Engineer: What is the target, and where is its site?

Analyst: It is a YheU family protein from a Gammaproteobacteria bacterium, possibly just one domain. The site spans helix, strand and loop, mixing hydrophobic and polar side chains.

Engineer: The target sequence is MSEKNTDTPPNNLIIPYTSLSDLALTGIIDEYISRDSSFQDGTLQVKRERVLQGLKNNDLLINYSVREQSTNIRTRLEMSEHL

The starting binder, a nanobody, is QVQLVESGGGSVQAGGSLRLSCAASGNTHSIYLLGWFRQAPGKEREGVAALITAIGYTYYADSVKGRFTVSLDNAKNTVYLQMNSLKPEDTALYYCAATAVAPRSRLLRPSQYDYWGQGTQVTVSA

Folding the sequences together gives this model.
């Protein structure tokens, strides 16, 4: 354990979006768009660009959930308890 | 567009070790998840180990934890399975598998994987 101040193993692992292939990144983004009803009308490309901008400015993070064994996009606010 | 070729199988006595290799070729930079699976005669294919390439996260079936280690050599596009303290119940045809798609469920579920090798036989005698 590299940090002596935590006793809890991490349940969430942040995946840098820059470490992913275009195919993997687009798939993750498209999954997020399909689940988030806040994306009303608009082209898929516009929605993808909004998500990508969120990743670039760190408003959105790609998270691997160890407990759920799944990859998803979370907002920084959703993750703020663990800053 | 990804081809996978396993090697390193063979026969060994219980307690022995083997190291399996899986050489990946083609569009290998697109791979998100790598896995090792095995299938004994008359049984369903089961997951053994998985690795998320972007972060090096590894996950193991309970039956092999502490004995098997998965690793990746990016320079050679080769994933390895180091198998120590082998038991007769580890006897199976071992498969390497890959996908470019982020998993939505268990990492060791075969349906998560798009590309498969032909397998390499491991036989562990008592």
């Amino acid at each position: 354990m590299s940090e002596k101040n935590t006793d809890t193993p991490p349940n969430n692992l942040i995946i840098p979006y820059t470490s992913l292939s275009d195919l993997a990144l687009t798939g993750i983004i498209d999954e997020y768009i399909s689940r988030d009803s806040s994306f009303q009308d608009g082209t898929l490309q516009v929605k993808r660009e909004r998500v990508l901008q969120g990743l670039k400015n760190n408003d959105l993070l790609i998270n691997y959930s160890v407990r759920e064994q799944s990859t998803n996009i979370r907002t920084r606010l959703e993750m703020s308890e663990h800053l | 567009q990804v081809q996978l070729v396993e090697s390193g199988g063979g026969s060994v006595q219980a307690g022995g070790s083997l190291r399996l290799s899986c050489a990946a070729s083609g569009n290998t930079h697109s791979i998100y998840l790598l896995g090792w699976f095995r299938q004994a005669p008359g049984k369903e294919r089961e997951g053994v180990a998985a690795l998320i390439t972007a972060i090096g996260y590894t996950y193991y079936a309970d039956s092999v934890k502490g004995r098997f280690t998965v690793s990746l050599d990016n320079a050679k596009n080769t994933v390895y399975l180091q198998m120590n303290s082998l038991k007769p119940e580890d006897t199976a045809l071992y498969y390497c598998a890959a996908t470019a798609v982020a998993p939505r469920s268990r990492l060791l579920r075969p349906s998560q994987y798009d590309y498969w090798g032909q397998g390499t036989q491991v036989t562990v005698s008592a």

Analyst: Numbering runs sequentially along each chain, without an antibody scheme. Every structure here, and every gain, loss or neutral effect, is a computational estimate rather than a measurement. Each design is compared with the template, the best so far.

Engineer: What do the binder mutations Ile52→Asp and Ala54→Ser in CDR2 do, together with Arg104→His in CDR3? Ile52 packs against target Tyr64, Ala54 grazes Ile15, Ser19 and Leu20, and Arg104 forms a salt bridge with Glu31.

Analyst: Predicted binding is reduced, with no reliable pose. Placing a charge against an aromatic ring or losing the salt bridge could each contribute.

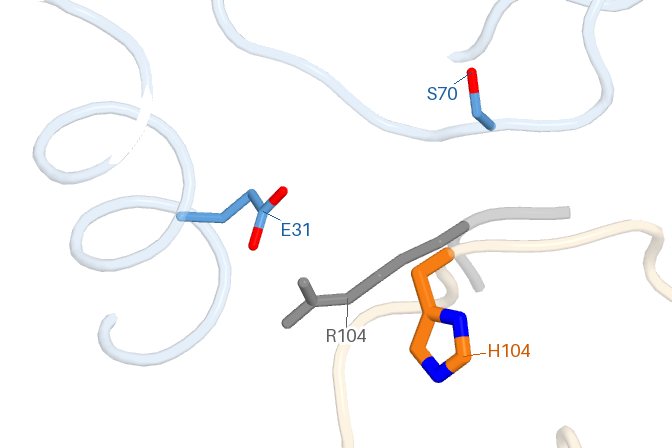
Arg104→His overlaid on the earlier pose near target Glu31 and Ser70, with the old side chain gray, the new orange and target residues blue. In every panel, a dashed line is a polar contact in that particular model; the text goes by what most predictions agree on, which may be fewer bonds.

Engineer: And Pro103→Val in CDR3? The proline only brushes target Gln69, Ser70 and Thr71.

Analyst: Predicted binding is stronger, and this becomes the template. Val103 lies against Gly27, Ile28 and Glu31 on the target helix, while binder Ala102 and Ser105 gain backbone hydrogen bonds to Thr71 and Tyr64, respectively. Removing proline's constraint probably lets the loop settle differently.

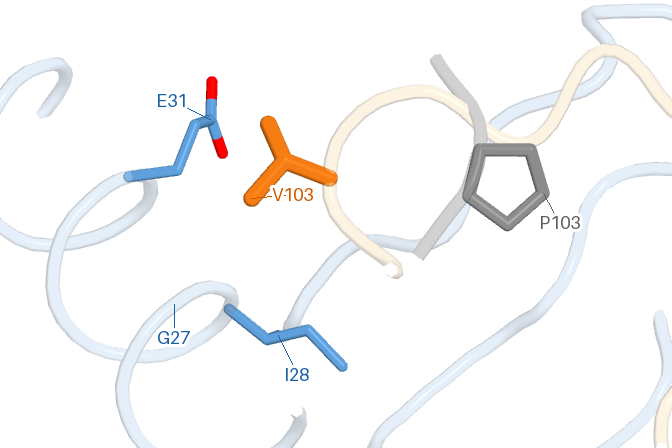
Pro103→Val by target Gly27, Ile28 and Glu31, with the old binder overlaid on the new pose.

Engineer: What about Ala100→Leu with Arg106→Gly, both in CDR3? Ala100 contacts target Leu23, and Arg106 skims Gln69.

Analyst: Predicted binding is essentially unchanged, so the template stays. Both positions keep their partners. Gains elsewhere may offset losses, which include binder Ala102's hydrogen bond to target Thr71.

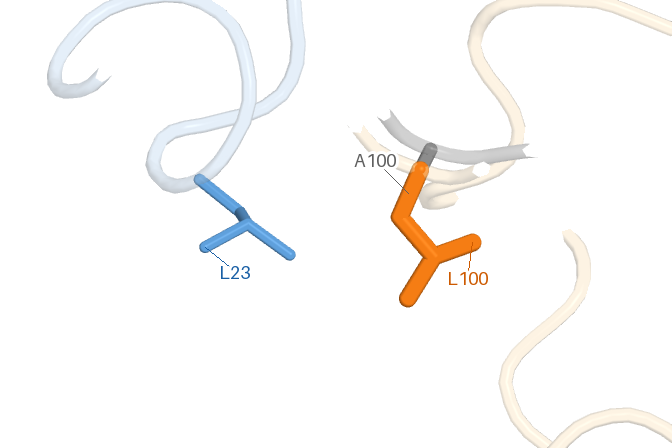
Ala100→Leu beside target Leu23.

Engineer: Ser105→Leu? This CDR3 serine rests against target Tyr64, makes a backbone hydrogen bond with it, and hydrogen-bonds to Thr71.

Analyst: That is predicted to destabilize the complex. Leucine loses those bonds and only grazes target Tyr64, Gln69 and Ser70, suggesting this spot needs a small polar side chain.

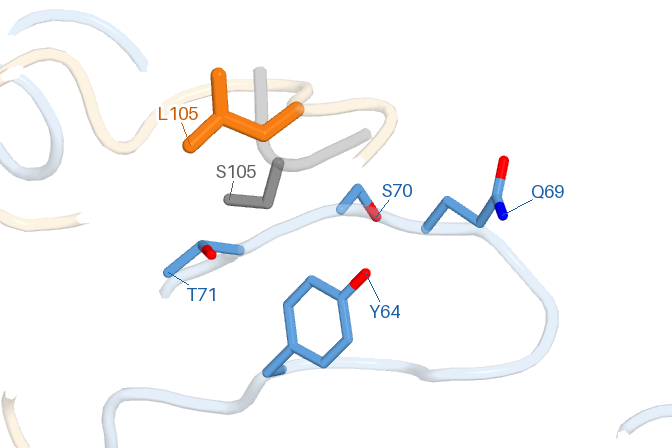
Ser105→Leu among target Tyr64, Gln69, Ser70 and Thr71.

Engineer: Suppose Ser105→Asp replaces that hydrogen-bonding serine, alongside Ala102→Phe. Ala102 touches target Ile28 and bonds through its backbone to Thr71.

Analyst: The design is far less likely to bind, by the model, and has no dependable pose. The ring may crowd the helix, or the aspartate may bury a charge.

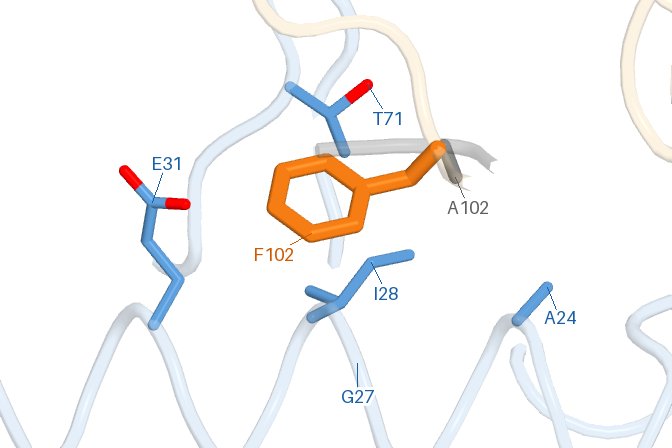
Ala102→Phe near target Ala24, Ile28, Glu31 and Thr71.

Engineer: How does Ile55→Leu fare in CDR2, where isoleucine meets target Leu13 and Ile15?

Analyst: Predicted binding is weaker. Leucine reaches the same residues, so the contacts don't explain it, though branching may matter.

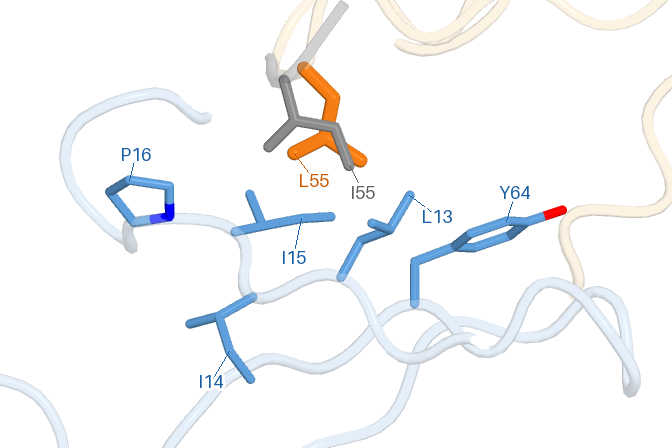
Ile55→Leu beside target Leu13 and Ile15.

Engineer: Take Val103→Trp with Ser105→Phe. The valine sits on the target helix, and the serine bonds to Tyr64 and Thr71.

Analyst: Predicted binding is sharply reduced, with no trustworthy pose. The large rings probably overfill the space, and phenylalanine lacks serine's hydroxyl.

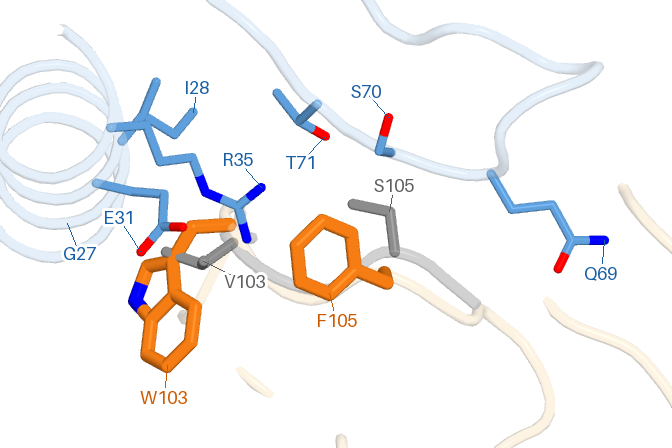
Val103→Trp and Ser105→Phe near target Ile28, Glu31, Gln69 and Thr71.

Engineer: And Ser105→Pro, at that same link to target Tyr64 and Thr71?

Analyst: It is less likely to bind, by the model. Proline contacts target Tyr64 and Ser70, but the hydrogen bonds vanish, plausibly because it has neither a hydroxyl nor a backbone NH.

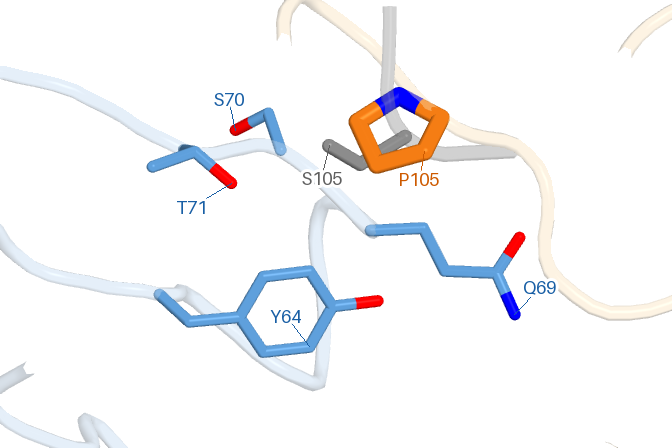
Ser105→Pro among target Tyr64, Gln69, Ser70 and Thr71.

Engineer: What of Ser30→Lys in CDR1 with Tyr57→Ala in CDR2? Ser30 brushes target Ser21, and Tyr57 leans on Leu13.

Analyst: Predicted binding is much weaker, and no clear pose emerges. Losing the ring's hydrophobic cover is a plausible cause, though lysine may contribute.

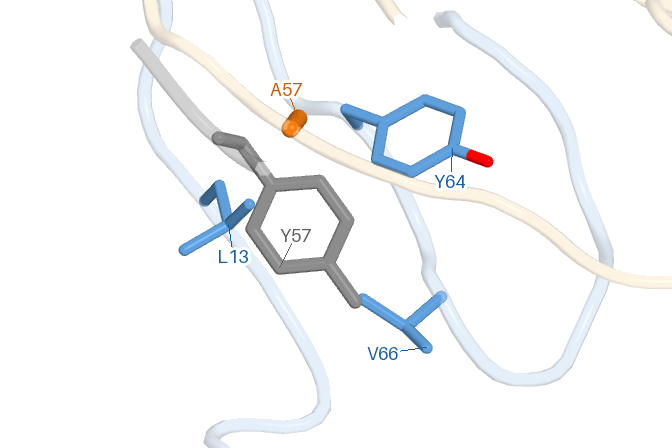
Tyr57→Ala near target Leu13, Tyr64 and Val66.

Engineer: Arg106→Asn, where arginine hardly reaches target Gln69?

Analyst: Predicted binding is reduced, although asparagine hydrogen-bonds to Gln69. The contacts offer no explanation, and an added bond need not help.

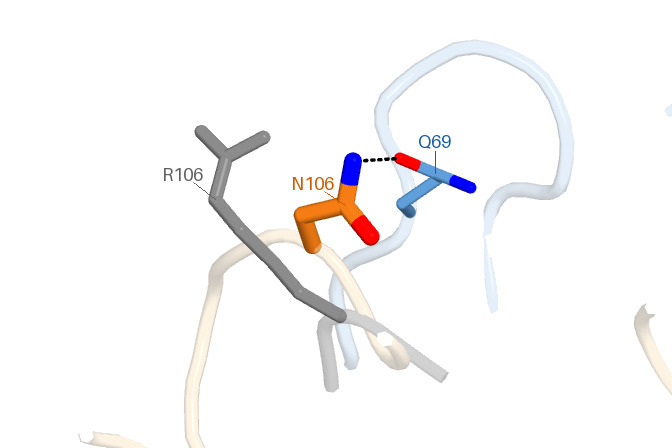
Arg106→Asn beside target Gln69.

Engineer: Consider Tyr32→Leu in CDR1 with Tyr57→Trp. Tyr32 covers target Ile15 and Leu20 and hydrogen-bonds to Thr71, while Tyr57 contacts Leu13.

Analyst: The pair is predicted to destabilize the complex severely, leaving no credible pose. Leucine cannot supply tyrosine's hydroxyl, and tryptophan may be too bulky. Their effects cannot be separated.

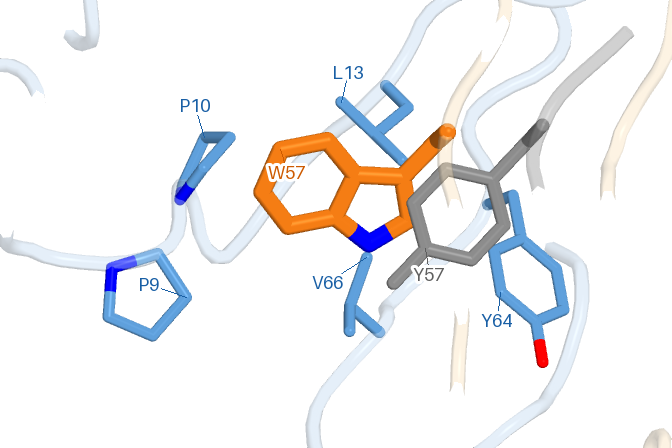
Tyr57→Trp near target Pro10, Leu13, Tyr64 and Val66.

Engineer: What about Ile52→Val with Ile55→Val? Ile52 meets target Tyr64, and Ile55 meets Leu13 and Ile15.

Analyst: Predicted binding is weaker. The valines keep those partners, but binder Ser105 loses its hold on target Tyr64. Shorter side chains may fill the interface less well.

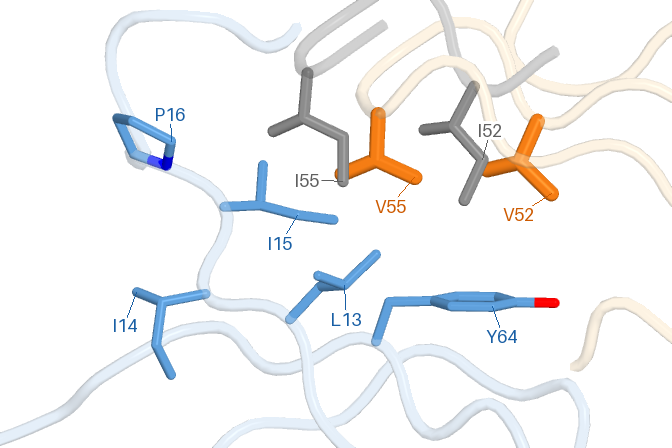
Ile52→Val and Ile55→Val by target Leu13, Ile15 and Tyr64.

Engineer: And Ile52→Val alone, at that contact with target Tyr64?

Analyst: Predicted binding is greatly reduced. Val52 holds no stable contact, and binder Ala102 loses its bond to target Thr71. Valine seems too short, though why the double mutation suffers less is unclear.

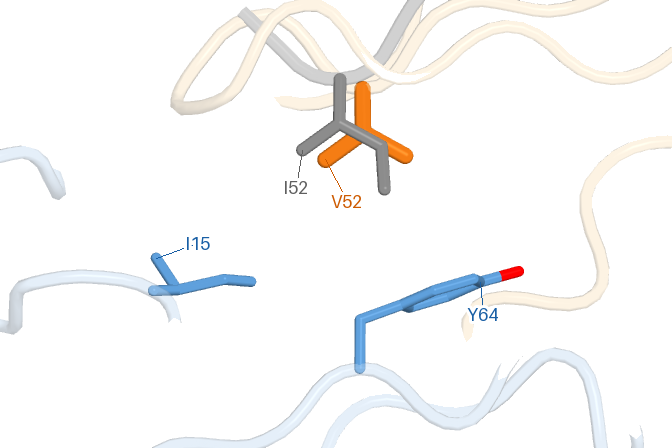
Ile52→Val near target Ile15 and Tyr64.

Engineer: Ser105→Ala with Arg106→Pro? The serine bonds to target Tyr64 and Thr71, and the arginine skims Gln69.

Analyst: This design is less likely to bind, by the model. Pro106 rests on target Gln69, but Ala105 loses serine's bonds, binder Ala102 loses its bond to Thr71, and Val103 leaves Glu31. The missing hydroxyl or a stiffer backbone may unsettle the loop.

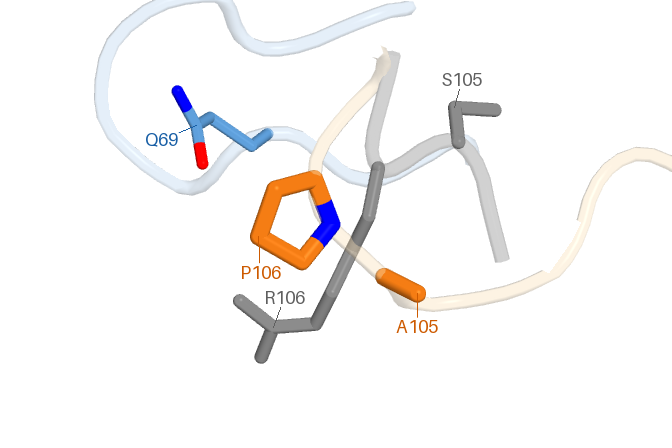
Ser105→Ala and Arg106→Pro near target Gln69, with the old binder overlaid on the new pose.

Engineer: How about Ser30→Glu with Ile52→Leu? Ser30 grazes target Ser21, and Ile52 lies against Tyr64.

Analyst: Predicted binding is improved, making this the template. Leu52 spans target Ile15 and Tyr64, while Glu30 only brushes Ser21 and Leu23. Binder Ala102 gains target Ala24 as Ala100 loosens from Leu23. Leucine's shape may fit better, but neither mutation is isolated.

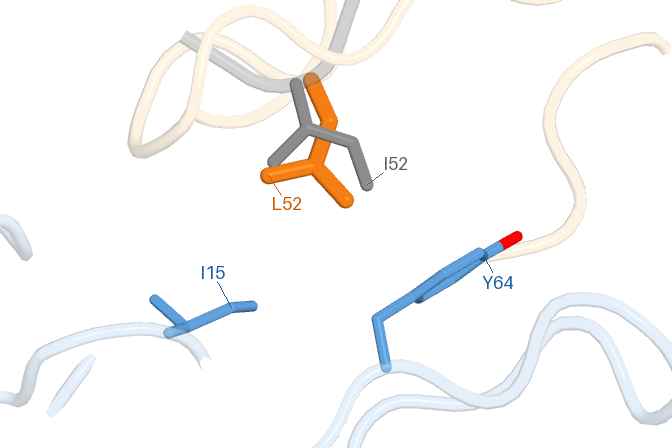
Ile52→Leu by target Ile15 and Tyr64.

Engineer: What about Thr28→Ile in CDR1, with Ala100→Leu and Leu108→Phe in CDR3? Binder Thr28 and Leu108 have no lasting target contact, and Ala100 now just grazes Leu23 and Ala24.

Analyst: They are predicted to stabilize the complex, and this becomes the template. Leu100 reaches target Leu23, Phe108 brushes Gln69, and binder Ile28 stays clear. Binder Leu107 gains packing and a backbone hydrogen bond with Gln69, though Leu52 slips from Ile15. Restored hydrophobic contact may help, but Ala100→Leu also appears in the earlier neutral design, so credit is uncertain.

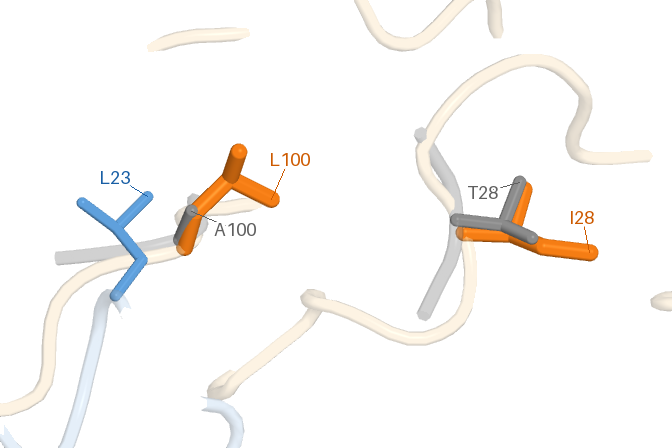
Thr28→Ile and Ala100→Leu, with target Leu23.

Engineer: Leu52→Ala with Tyr59→Asn, in CDR2? Leu52 contacts target Tyr64, and Tyr59 skims Gln69.

Analyst: Predicted binding is far weaker, with no reliable pose. Alanine probably leaves a gap, consistent with valine's result, though asparagine may share the blame.

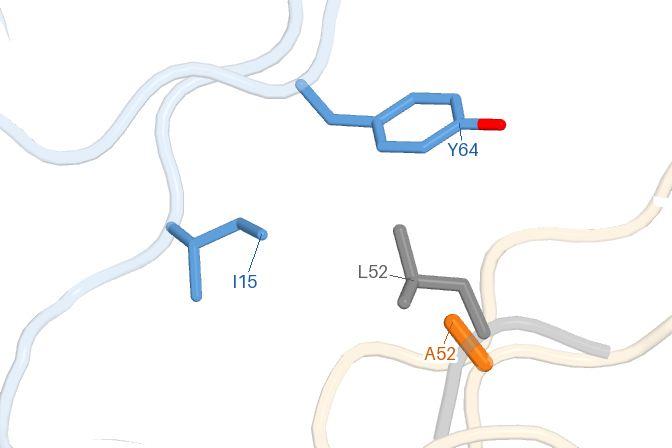
Leu52→Ala overlaid on the earlier pose near target Ile15 and Tyr64.

Engineer: And Glu30→Tyr with Val103→Leu? Glu30 now rests on target Ser21, and Val103 on Ile28 and Glu31.

Analyst: Predicted binding is reduced. Both keep their partners, and binder Val101 gains target Leu23, so the contacts leave this unexplained.

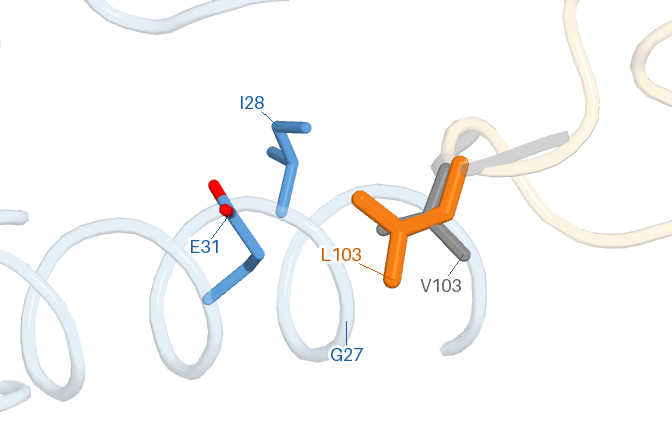
Val103→Leu by target Gly27, Ile28 and Glu31.

Engineer: What do His29→Ser in CDR1 and Thr53→Val in CDR2 do? His29 brushes target Ser21, and Thr53 makes no persistent contact.

Analyst: The design is more likely to bind, by the model, and becomes the template. Ser29 still only brushes Ser21, and Val53 stays off the target. Binder Leu52 regains target Ile15 and Val101 meets Leu23, while Glu30 eases off Ser21. The benefit is probably indirect, through loop shape.

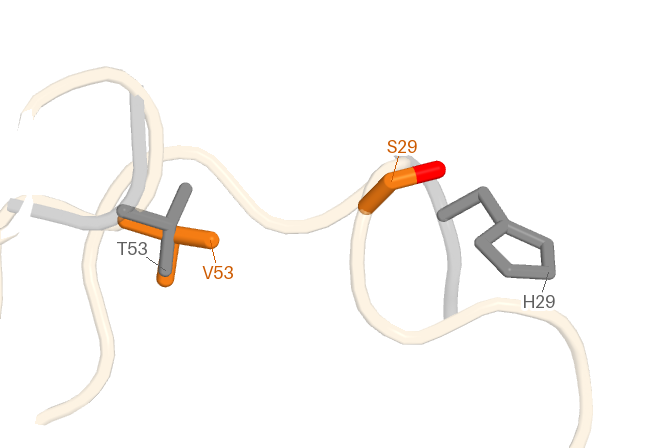
His29→Ser and Thr53→Val, with no target residue close enough to draw.

Engineer: Which design is best overall?

Analyst: That one, with a confidently modelled interface and much stronger predicted binding than the start. It carries Thr28→Ile, His29→Ser, Ser30→Glu, Ile52→Leu, Thr53→Val, Ala100→Leu, Pro103→Val and Leu108→Phe.

Its sequence is QVQLVESGGGSVQAGGSLRLSCAASGNISEIYLLGWFRQAPGKEREGVAALLVAIGYTYYADSVKGRFTVSLDNAKNTVYLQMNSLKPEDTALYYCAATLVAVRSRLFRPSQYDYWGQGTQVTVSA

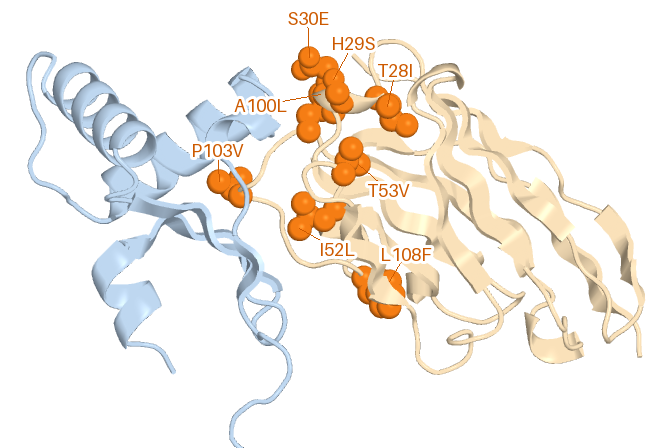
The final complex, with the target pale blue, the binder pale orange and mutated side chains as orange spheres.

Engineer: So what does this target want from a binder?

Analyst: The predictions favor hydrophobic cover for target Leu13, Ile15 and Tyr64, supplied by binder Leu52, Ile55 and Tyr57, with Tyr32 covering Ile15 and Leu20 and bonding to Thr71. Along the target helix, they favor aliphatic side chains: binder Leu100 and Val101 on Leu23, small Ala102 on Ala24, and Val103 on Ile28 and Glu31. Target Tyr64, Gln69 and Thr71 take hydrogen bonds from the CDR3 backbone and from small, polar Ser105.

They disfavor replacing binder Ser105, shortening position 52, or swapping in Leu55 or Asn106. Large rings at binder positions 102 and 103, and replacements for Tyr32 or Tyr57, also look risky, though that evidence comes only from combined mutations.